The target was an FeS cluster biogenesis domain-containing protein from Thermoactinomyces, or possibly one domain of it, with this sequence: MEISDLAAGKLHWLLYQEQQSENHPLGVKIVSLTSGCNSPVYALEITETDPACEQENIKGIPFMWQAGEKEWIQGLKIDYDPVRRKFSLTHQHPPRMPDCPIA

The binder was a nanobody, which began as: QVQLQESGGGLVQPGGSLRLSCAASGSTDGIVIMGWYRQVPGKERELVATIYINGKTFFADSARGRFTISRGNAKNTVYLQMNNLKPEDTAVYYCWSIDEDDPDAPTWGQGTQVTVSS

In silico complex, binder last:
């Protein structure tokens, strides 16, 4: 899993902001959103670190994800667009989708 | 506008120590995060350590246990103490900072060379 310098800086900023009101250690959870027959969608969630999740420290950021999803996660590239103020999570080689019924 | 100036780089033997300094100047009142990246030529930049204005610190696995990060008395200076240096620590070290008024545009220093060689 790779993260750009700009995305890493933005995540540190968001962690700093959230940590002001929290006494627990925080991390960045990668959440896979189901989209049916569409390409998989990922989101980032800042939340309390969870020892049940798999974890990886990248550029000082504690990333975590649900156990068993490493194949989906390891190829992600995380970037940040400061004009649109959005993260992008993309794959160079996305994992195969489950078979979909043909409508 | 914030400007960052690194100092303290140089040539040191394996097992030696260096202390890097980063001084922020200009409109520094909004700086809430400072830290250090390093880059070996031909490789991606690697985070080494960060420090938040509230004192919380983060370290890359490669730095944990050997490096410490601290803020100076003026609060606009950050130090990276590097102990037990190894040849693989050879890189250009960059200071960076995040201002709460423009968090989408981090500020970077010009870099200081650290060379660990016998």
């Amino acid at each position: 899993m790779e993260i750009s310098d700009l995305a890493a800086g933005k995540l540190h900023w968001l962690l700093y902001q959230e940590q002001q009101s929290e006494n627990h250690p925080l991390g960045v959870k990668i959440v896979s959103l189901t989209s049916g027959c569409n390409s998989p969608v990922y989101a980032l969630e800042i939340t309390e670190t969870d020892p049940a999740c798999e974890q990886e420290n990248i550029k000082g950021i504690p990333f975590m994800w649900q156990a068993g999803e490493k194949e989906w996660i390891q190829g992600l590239k995380i970037d940040y667009d400061p004009v649109r103020r959005k993260f992008s999570l993309t794959h160079q080689h996305p994992p195969r989708m489950p078979d979909c019924p043909i409508a | 506008q914030v400007q960052l100036q690194e100092s303290g780089g140089g040539l040191v033997q394996p097992g030696g120590s260096l202390r890097l300094s980063c001084a922020a100047s200009g409109s520094t009142d909004g700086i809430v995060i400072m830290g250090w990246y390093r880059q070996v030529p031909g490789k991606e930049r690697e985070l080494v350590a960060t420090i938040y204005i509230n004192g919380k610190t983060f370290f890359a696995d490669s730095a944990r246990g050997r490096f410490t990060i601290s803020r100076g008395n003026a609060k606009n200076t950050v130090y990276l103490q590097m102990n037990n240096l190894k040849p693989e620590d050879t890189a250009v070290y960059y200071c960076w900072s995040i201002d709460e008024d423009d968090p989408d545009a981090p500020t970077w220093g010009q870099g200081t060379q650290v060379t660990v060689s016998s």

The site lay along a helical stretch of the target running from D5 to Q20, flanked by strand and loop residues that included N57, P62, Y80 and R85. Numbering is sequential along each chain and follows no antibody scheme. Nothing was measured; every structure and outcome described here was a computational prediction. Each trial altered the working design, the best sequence found up to that point.

Trial 1 made the mutation I53→L in CDR2, where the isoleucine rested against target Y16. After this change, the binder was predicted to bind more tightly, and the variant became the working design. Leucine met the same tyrosine, so the contacts did not explain the gain, though its different branching may have suited the ring better.

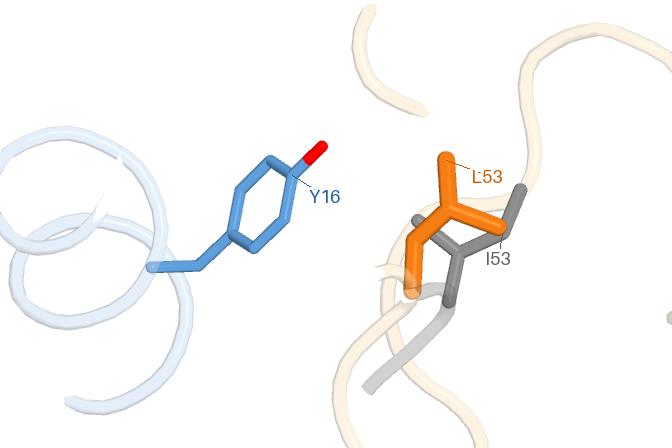
I53→L beside target Y16, with the old side chain in gray, the new one in orange and the target in blue. Each close-up shows one of several predicted models, with close polar atoms joined by dashes; the text goes by what most predictions agree on, which may be fewer bonds.

Trial 2 introduced Y52→D in CDR2. The tyrosine lay against target H12, L15 and Y16 and hydrogen-bonded to both the side chain and the backbone of H12. The computed effect on binding was strongly negative. The variant could not be placed reliably on the target, probably because a short, charged aspartate offered neither the ring's broad surface nor the reach of its hydroxyl.

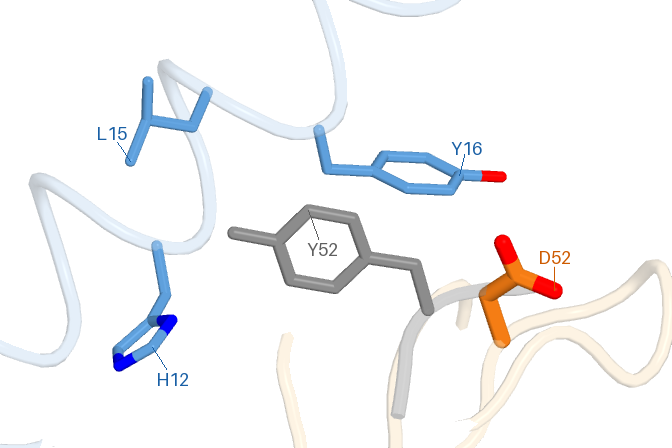
Y52→D with target H12, L15 and Y16.

Trial 3 tested D104→F in CDR3. The aspartate formed a salt bridge with target K10, hydrogen-bonded to target Y80, and sat against that tyrosine and nearby P82. With phenylalanine there, predicted affinity fell sharply. No dependable binding geometry emerged. The bulky ring presumably left the lysine without its countercharge and the tyrosine without its hydrogen-bond partner.

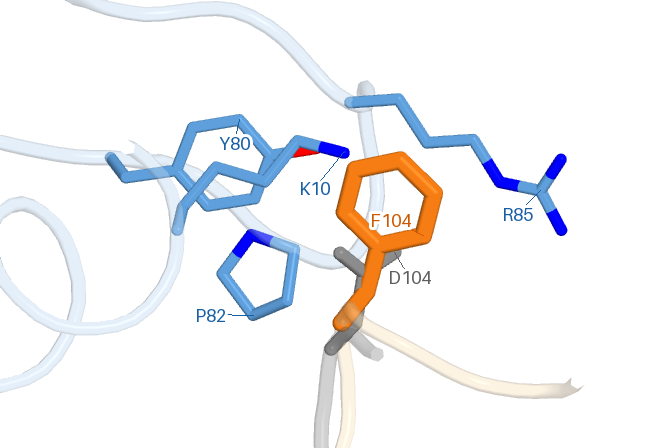
D104→F with target K10, Y80, P82 and R85.

Trial 4 made I98→F in CDR3, where the isoleucine touched target G9 and W13. After the mutation, the binder was expected to bind far more loosely. Its placement became uncertain. A glycine leaves a shallow hollow on a helix, here one turn from a tryptophan, and a rigid phenyl ring may have been a poor shape for that space.

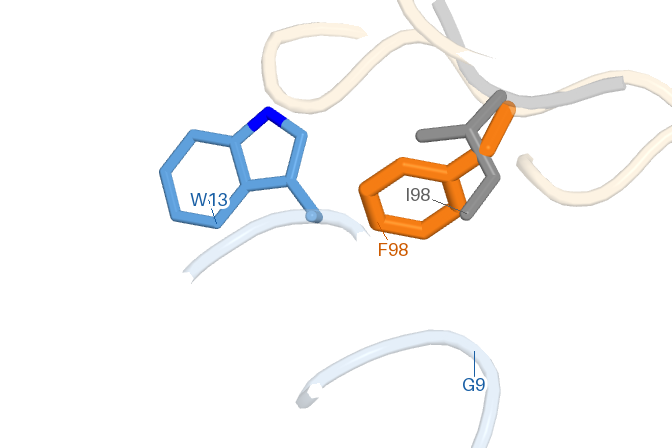
I98→F, laid onto the earlier design's pose, with target G9 and W13.

Trial 5 applied L53→F to the CDR2 leucine lying against target Y16. The modelled effect on binding was negative, and leucine stayed. Phenylalanine only grazed Y16, which suggested that the larger side chain could not turn to meet the tyrosine closely.

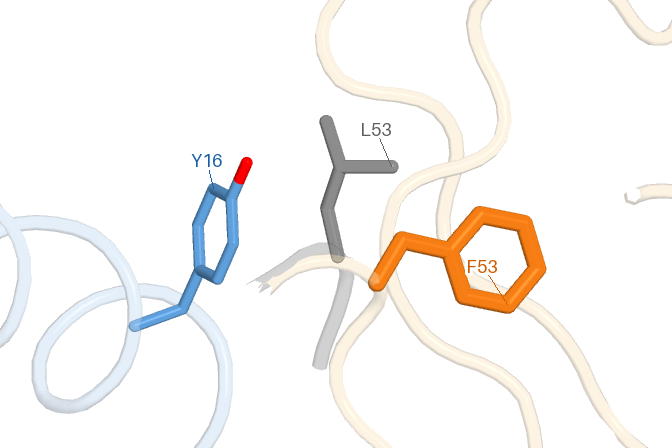
L53→F beside target Y16.

Trial 6 changed the same leucine, still in contact with target Y16, through L53→P. With this mutation, computed affinity dropped steeply. The model gave no trustworthy arrangement of the complex. Proline restricts the backbone and lacks an amide hydrogen, so it may have distorted CDR2 as well as giving up the leucine's reach.

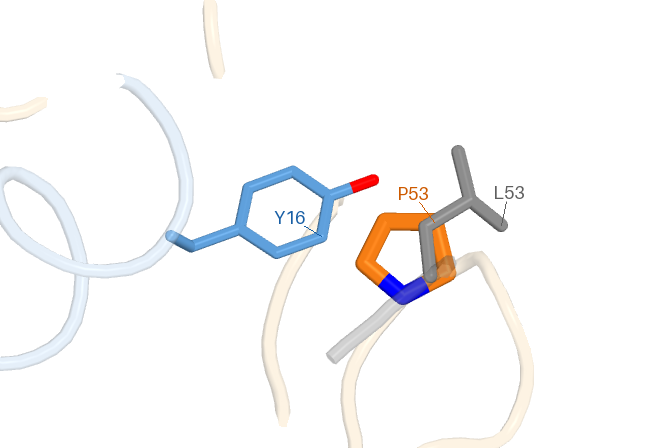
L53→P beside target Y16.

Trial 7 tested I98→L at the CDR3 contact with target G9 and W13. Afterward, the binder was predicted to hold much more weakly. The new contacts could not be established. Leucine matches isoleucine in size, so this result and the phenylalanine result together pointed to a need for a particular shape, perhaps a branch close to the backbone.

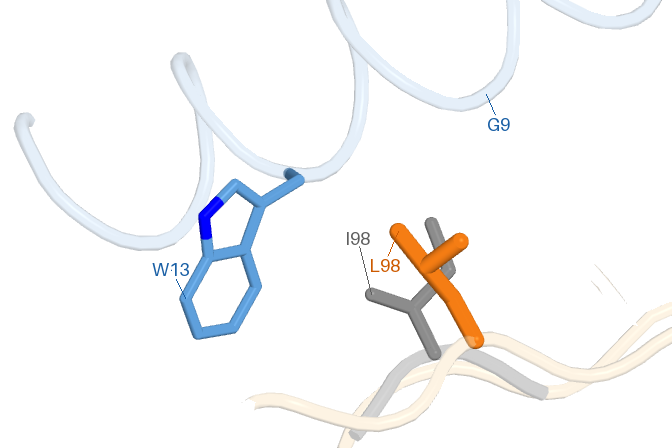
I98→L with target G9 and W13.

Trial 8 introduced P106→E in CDR3, where the proline just brushed target L6. The predicted effect on binding was severely negative. The binder had no well-defined position on the target. Glutamate may have been poorly accommodated beside the hydrophobic L6, and repelled by the target's neighboring D5.

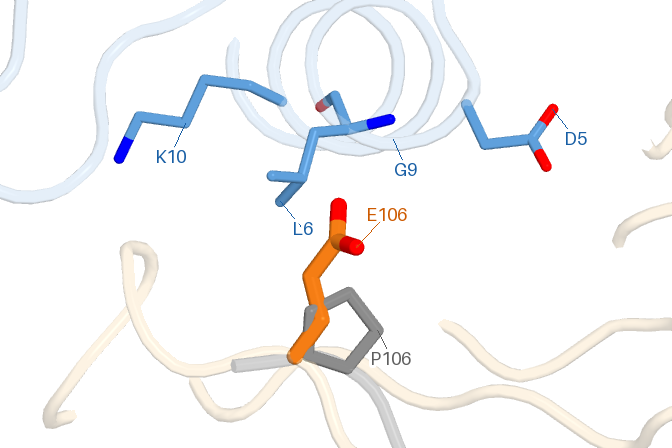
P106→E with target D5, L6, G9 and K10.

Trial 9 combined I33→T, F59→M and D104→E. In CDR1, I33 touched target H12, W13 and Y16; in CDR2, the backbone of F59 hydrogen-bonded to target N57; and in CDR3, D104 engaged target K10, Y80 and P82. Where these mutations were made, modelled affinity plunged. No reliable complex was obtained. Lost hydrophobic surface at position 33 or an overlong acid at 104 could have contributed, but no single mutation could be blamed.

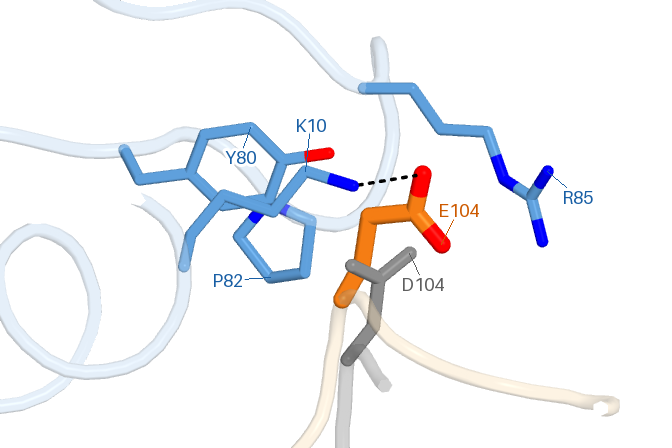
D104→E with target K10, Y80, P82 and R85.

Trial 10 made V32→E in CDR1, where the valine leaned on target Y16. After this change, the binder was expected to bind far less tightly. Its orientation was left unresolved. A plausible cause was the cost of drawing a carboxylate out of water and onto an aromatic surface.

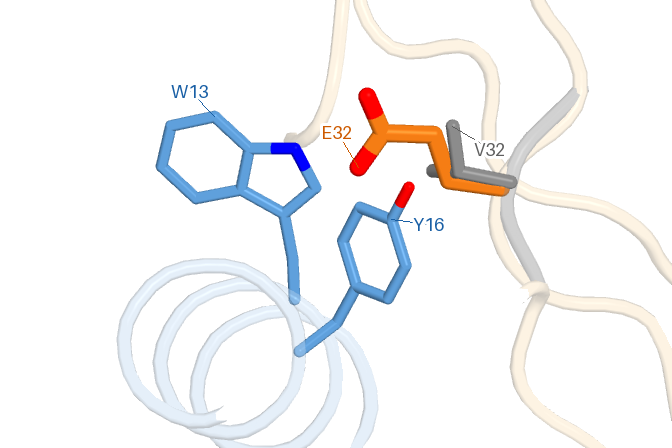
V32→E, laid onto the earlier design's pose, with target W13 and Y16.

Trial 11 applied P106→L to the CDR3 proline that lightly touched target L6. The computed effect on binding was positive, and L106 joined L53 in the working design. The new leucine settled against target D5 and L6, while binder W96 lost its contact with target G9. A longer nonpolar side chain apparently reached surface that proline had missed, without bringing glutamate's charge.

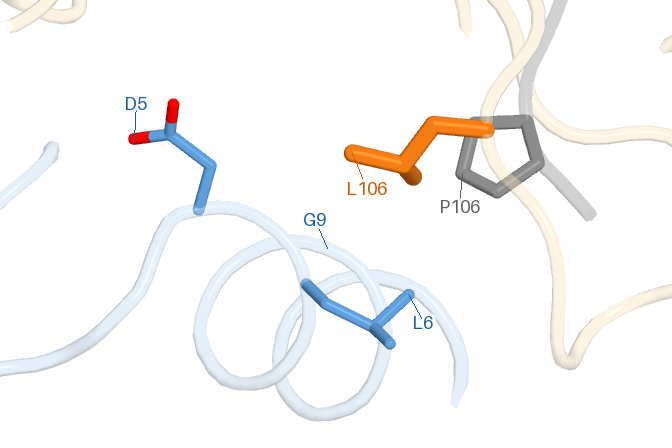
P106→L with target D5, L6 and G9.

Trial 12 tested K56→R in CDR2, where the lysine lay along target Q19. With arginine in place, predicted affinity was roughly preserved, and the working design kept its lysine. Arginine also lay along Q19, so one long basic residue seemed to stand in for another. A salt bridge appeared between binder framework R45 and target D5, with no evident net benefit.

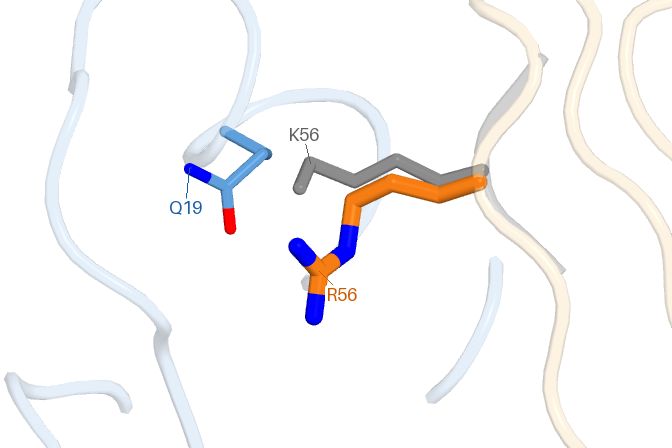
K56→R beside target Q19.

Trial 13 introduced T50→Q in CDR2, where the threonine touched target H12. After the mutation, the binder was predicted to bind much more loosely. The structure was too uncertain to reveal new contacts, but the longer glutamine may have crowded the histidine and the binder residues gathered around it.

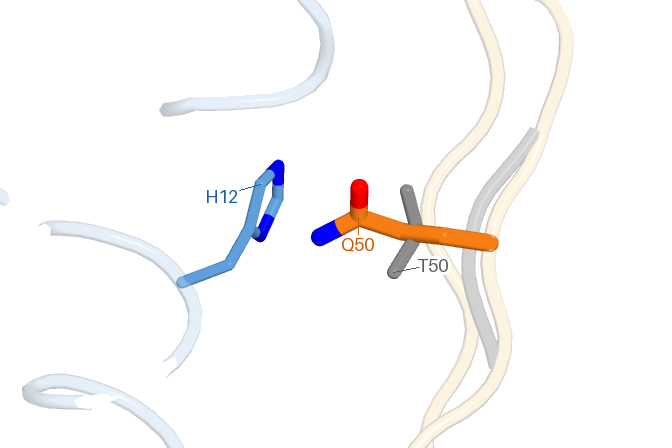
T50→Q, laid onto the earlier design's pose, beside target H12.

Trial 14 combined P103→R, D104→S and L106→M in CDR3. P103 rested on target W13, D104 formed salt bridges with target K10 and R85 and a hydrogen bond with target Y80, and L106 covered target D5 and L6. The modelled effect on binding was strongly negative. No convincing bound arrangement was found. Losing the aspartate was a reasonable suspect in light of trial 3, although the three effects could not be separated.

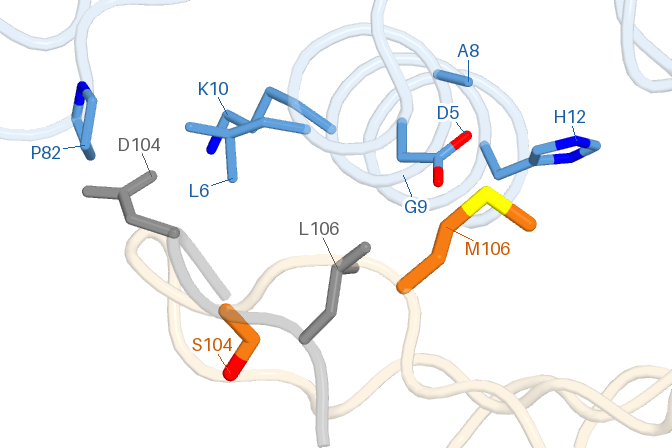
D104→S and L106→M with target residues including D5, L6, K10 and P82.

Trial 15 brought together K56→R, T57→E and F58→M in CDR2. K56 touched target Q19, T57 had no persistent partner on the target, and F58 lay against target H12, G60 and P62. Where these mutations were made, predicted affinity climbed, and all three entered the working design.

R56 now hydrogen-bonded to target Q19 and the backbone of target L26. M58 kept the phenylalanine's partners, and E57 made no lasting contact across the interface. Target H12 gained a contact with binder W96 and lost one with binder T50. The new hydrogen bonds may have helped, but K56→R alone had been neutral, so the gain seemed to involve at least one of its neighbors.

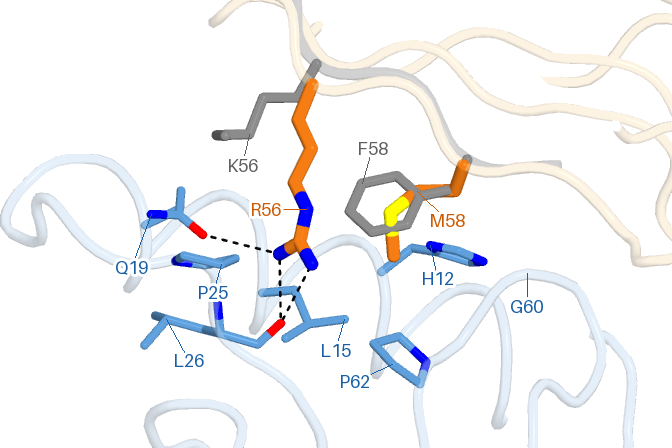
F58→M and K56→R with target residues including H12, Q19, L26, G60 and P62.

Trial 16 made N54→I in CDR2, where the asparagine touched target Y16. After this change, the binder was expected to bind about as before, and asparagine was retained. Isoleucine reached target Q19 and Q20 as well as Y16, and binder R56 picked up target P25. The wider contact may have been worth little because it set a nonpolar side chain against polar glutamines.

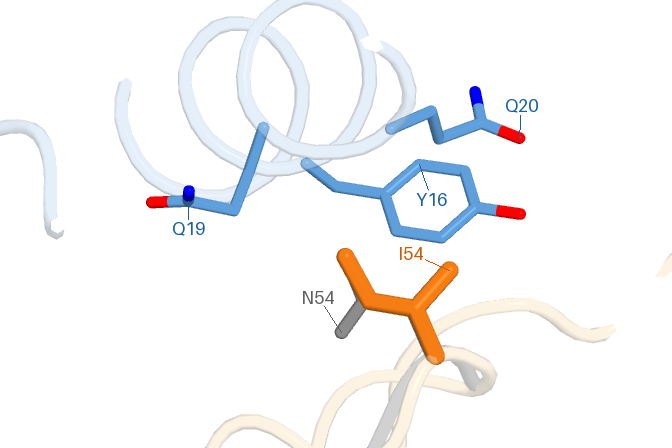
N54→I with target Y16, Q19 and Q20.

Trial 17 applied L106→T to the CDR3 leucine resting on target D5 and L6. The computed effect on binding was heavily negative, and leucine stayed. Threonine kept no consistent hold on the target, probably being too short and polar to cover that part of the helix.

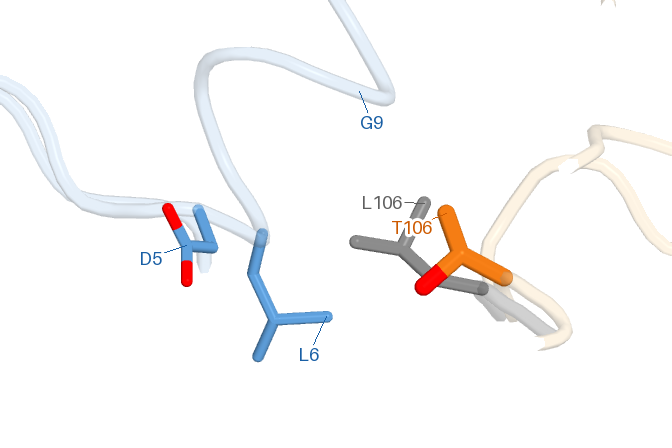
L106→T with target D5, L6 and G9.

The best design overall came from trial 15 and carried I53→L, K56→R, T57→E, F58→M and P106→L. It was predicted to bind far better than the starting nanobody, with moderate confidence in the modelled interface. Its sequence was: QVQLQESGGGLVQPGGSLRLSCAASGSTDGIVIMGWYRQVPGKERELVATIYLNGREMFADSARGRFTISRGNAKNTVYLQMNNLKPEDTAVYYCWSIDEDDPDALTWGQGTQVTVSS

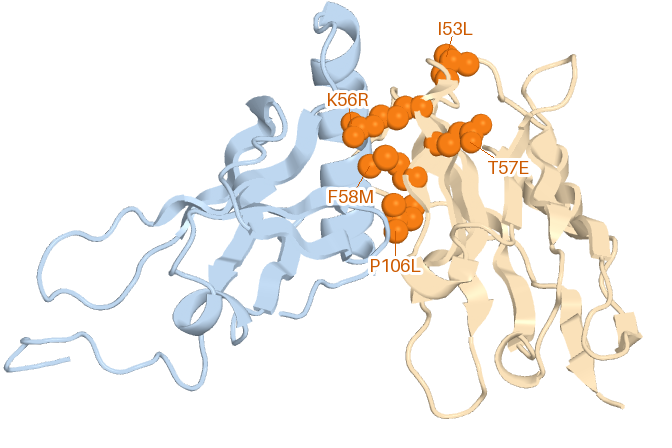
The final complex, with the target in pale blue, the binder in pale orange and the side chains that differ from the start as orange spheres.

Taken together, the predictions favored a closely fitted, largely hydrophobic cover for the target's H12, W13 and Y16. On the binder, that meant tyrosine at 52 for both packing and hydrogen bonds, leucine at 53 and isoleucine at 98, supported by the aliphatic V32 and I33. Leucine at 106 extended the cover to target D5 and L6. On the flanks, the predictions favored polar partners: aspartate at 104 for target K10, Y80 and R85, and arginine at 56 for target Q19 and the L26 backbone, the latter as part of a set with binder E57 and M58. They disfavored acidic residues at binder positions 32, 52 and 106, phenylalanine at 53, 98 and 104, proline at 53, glutamine at 50 and threonine at 106. Shape appeared to matter even among similar side chains, since exchanging isoleucine for leucine improved predicted binding at 53 and greatly weakened it at 98.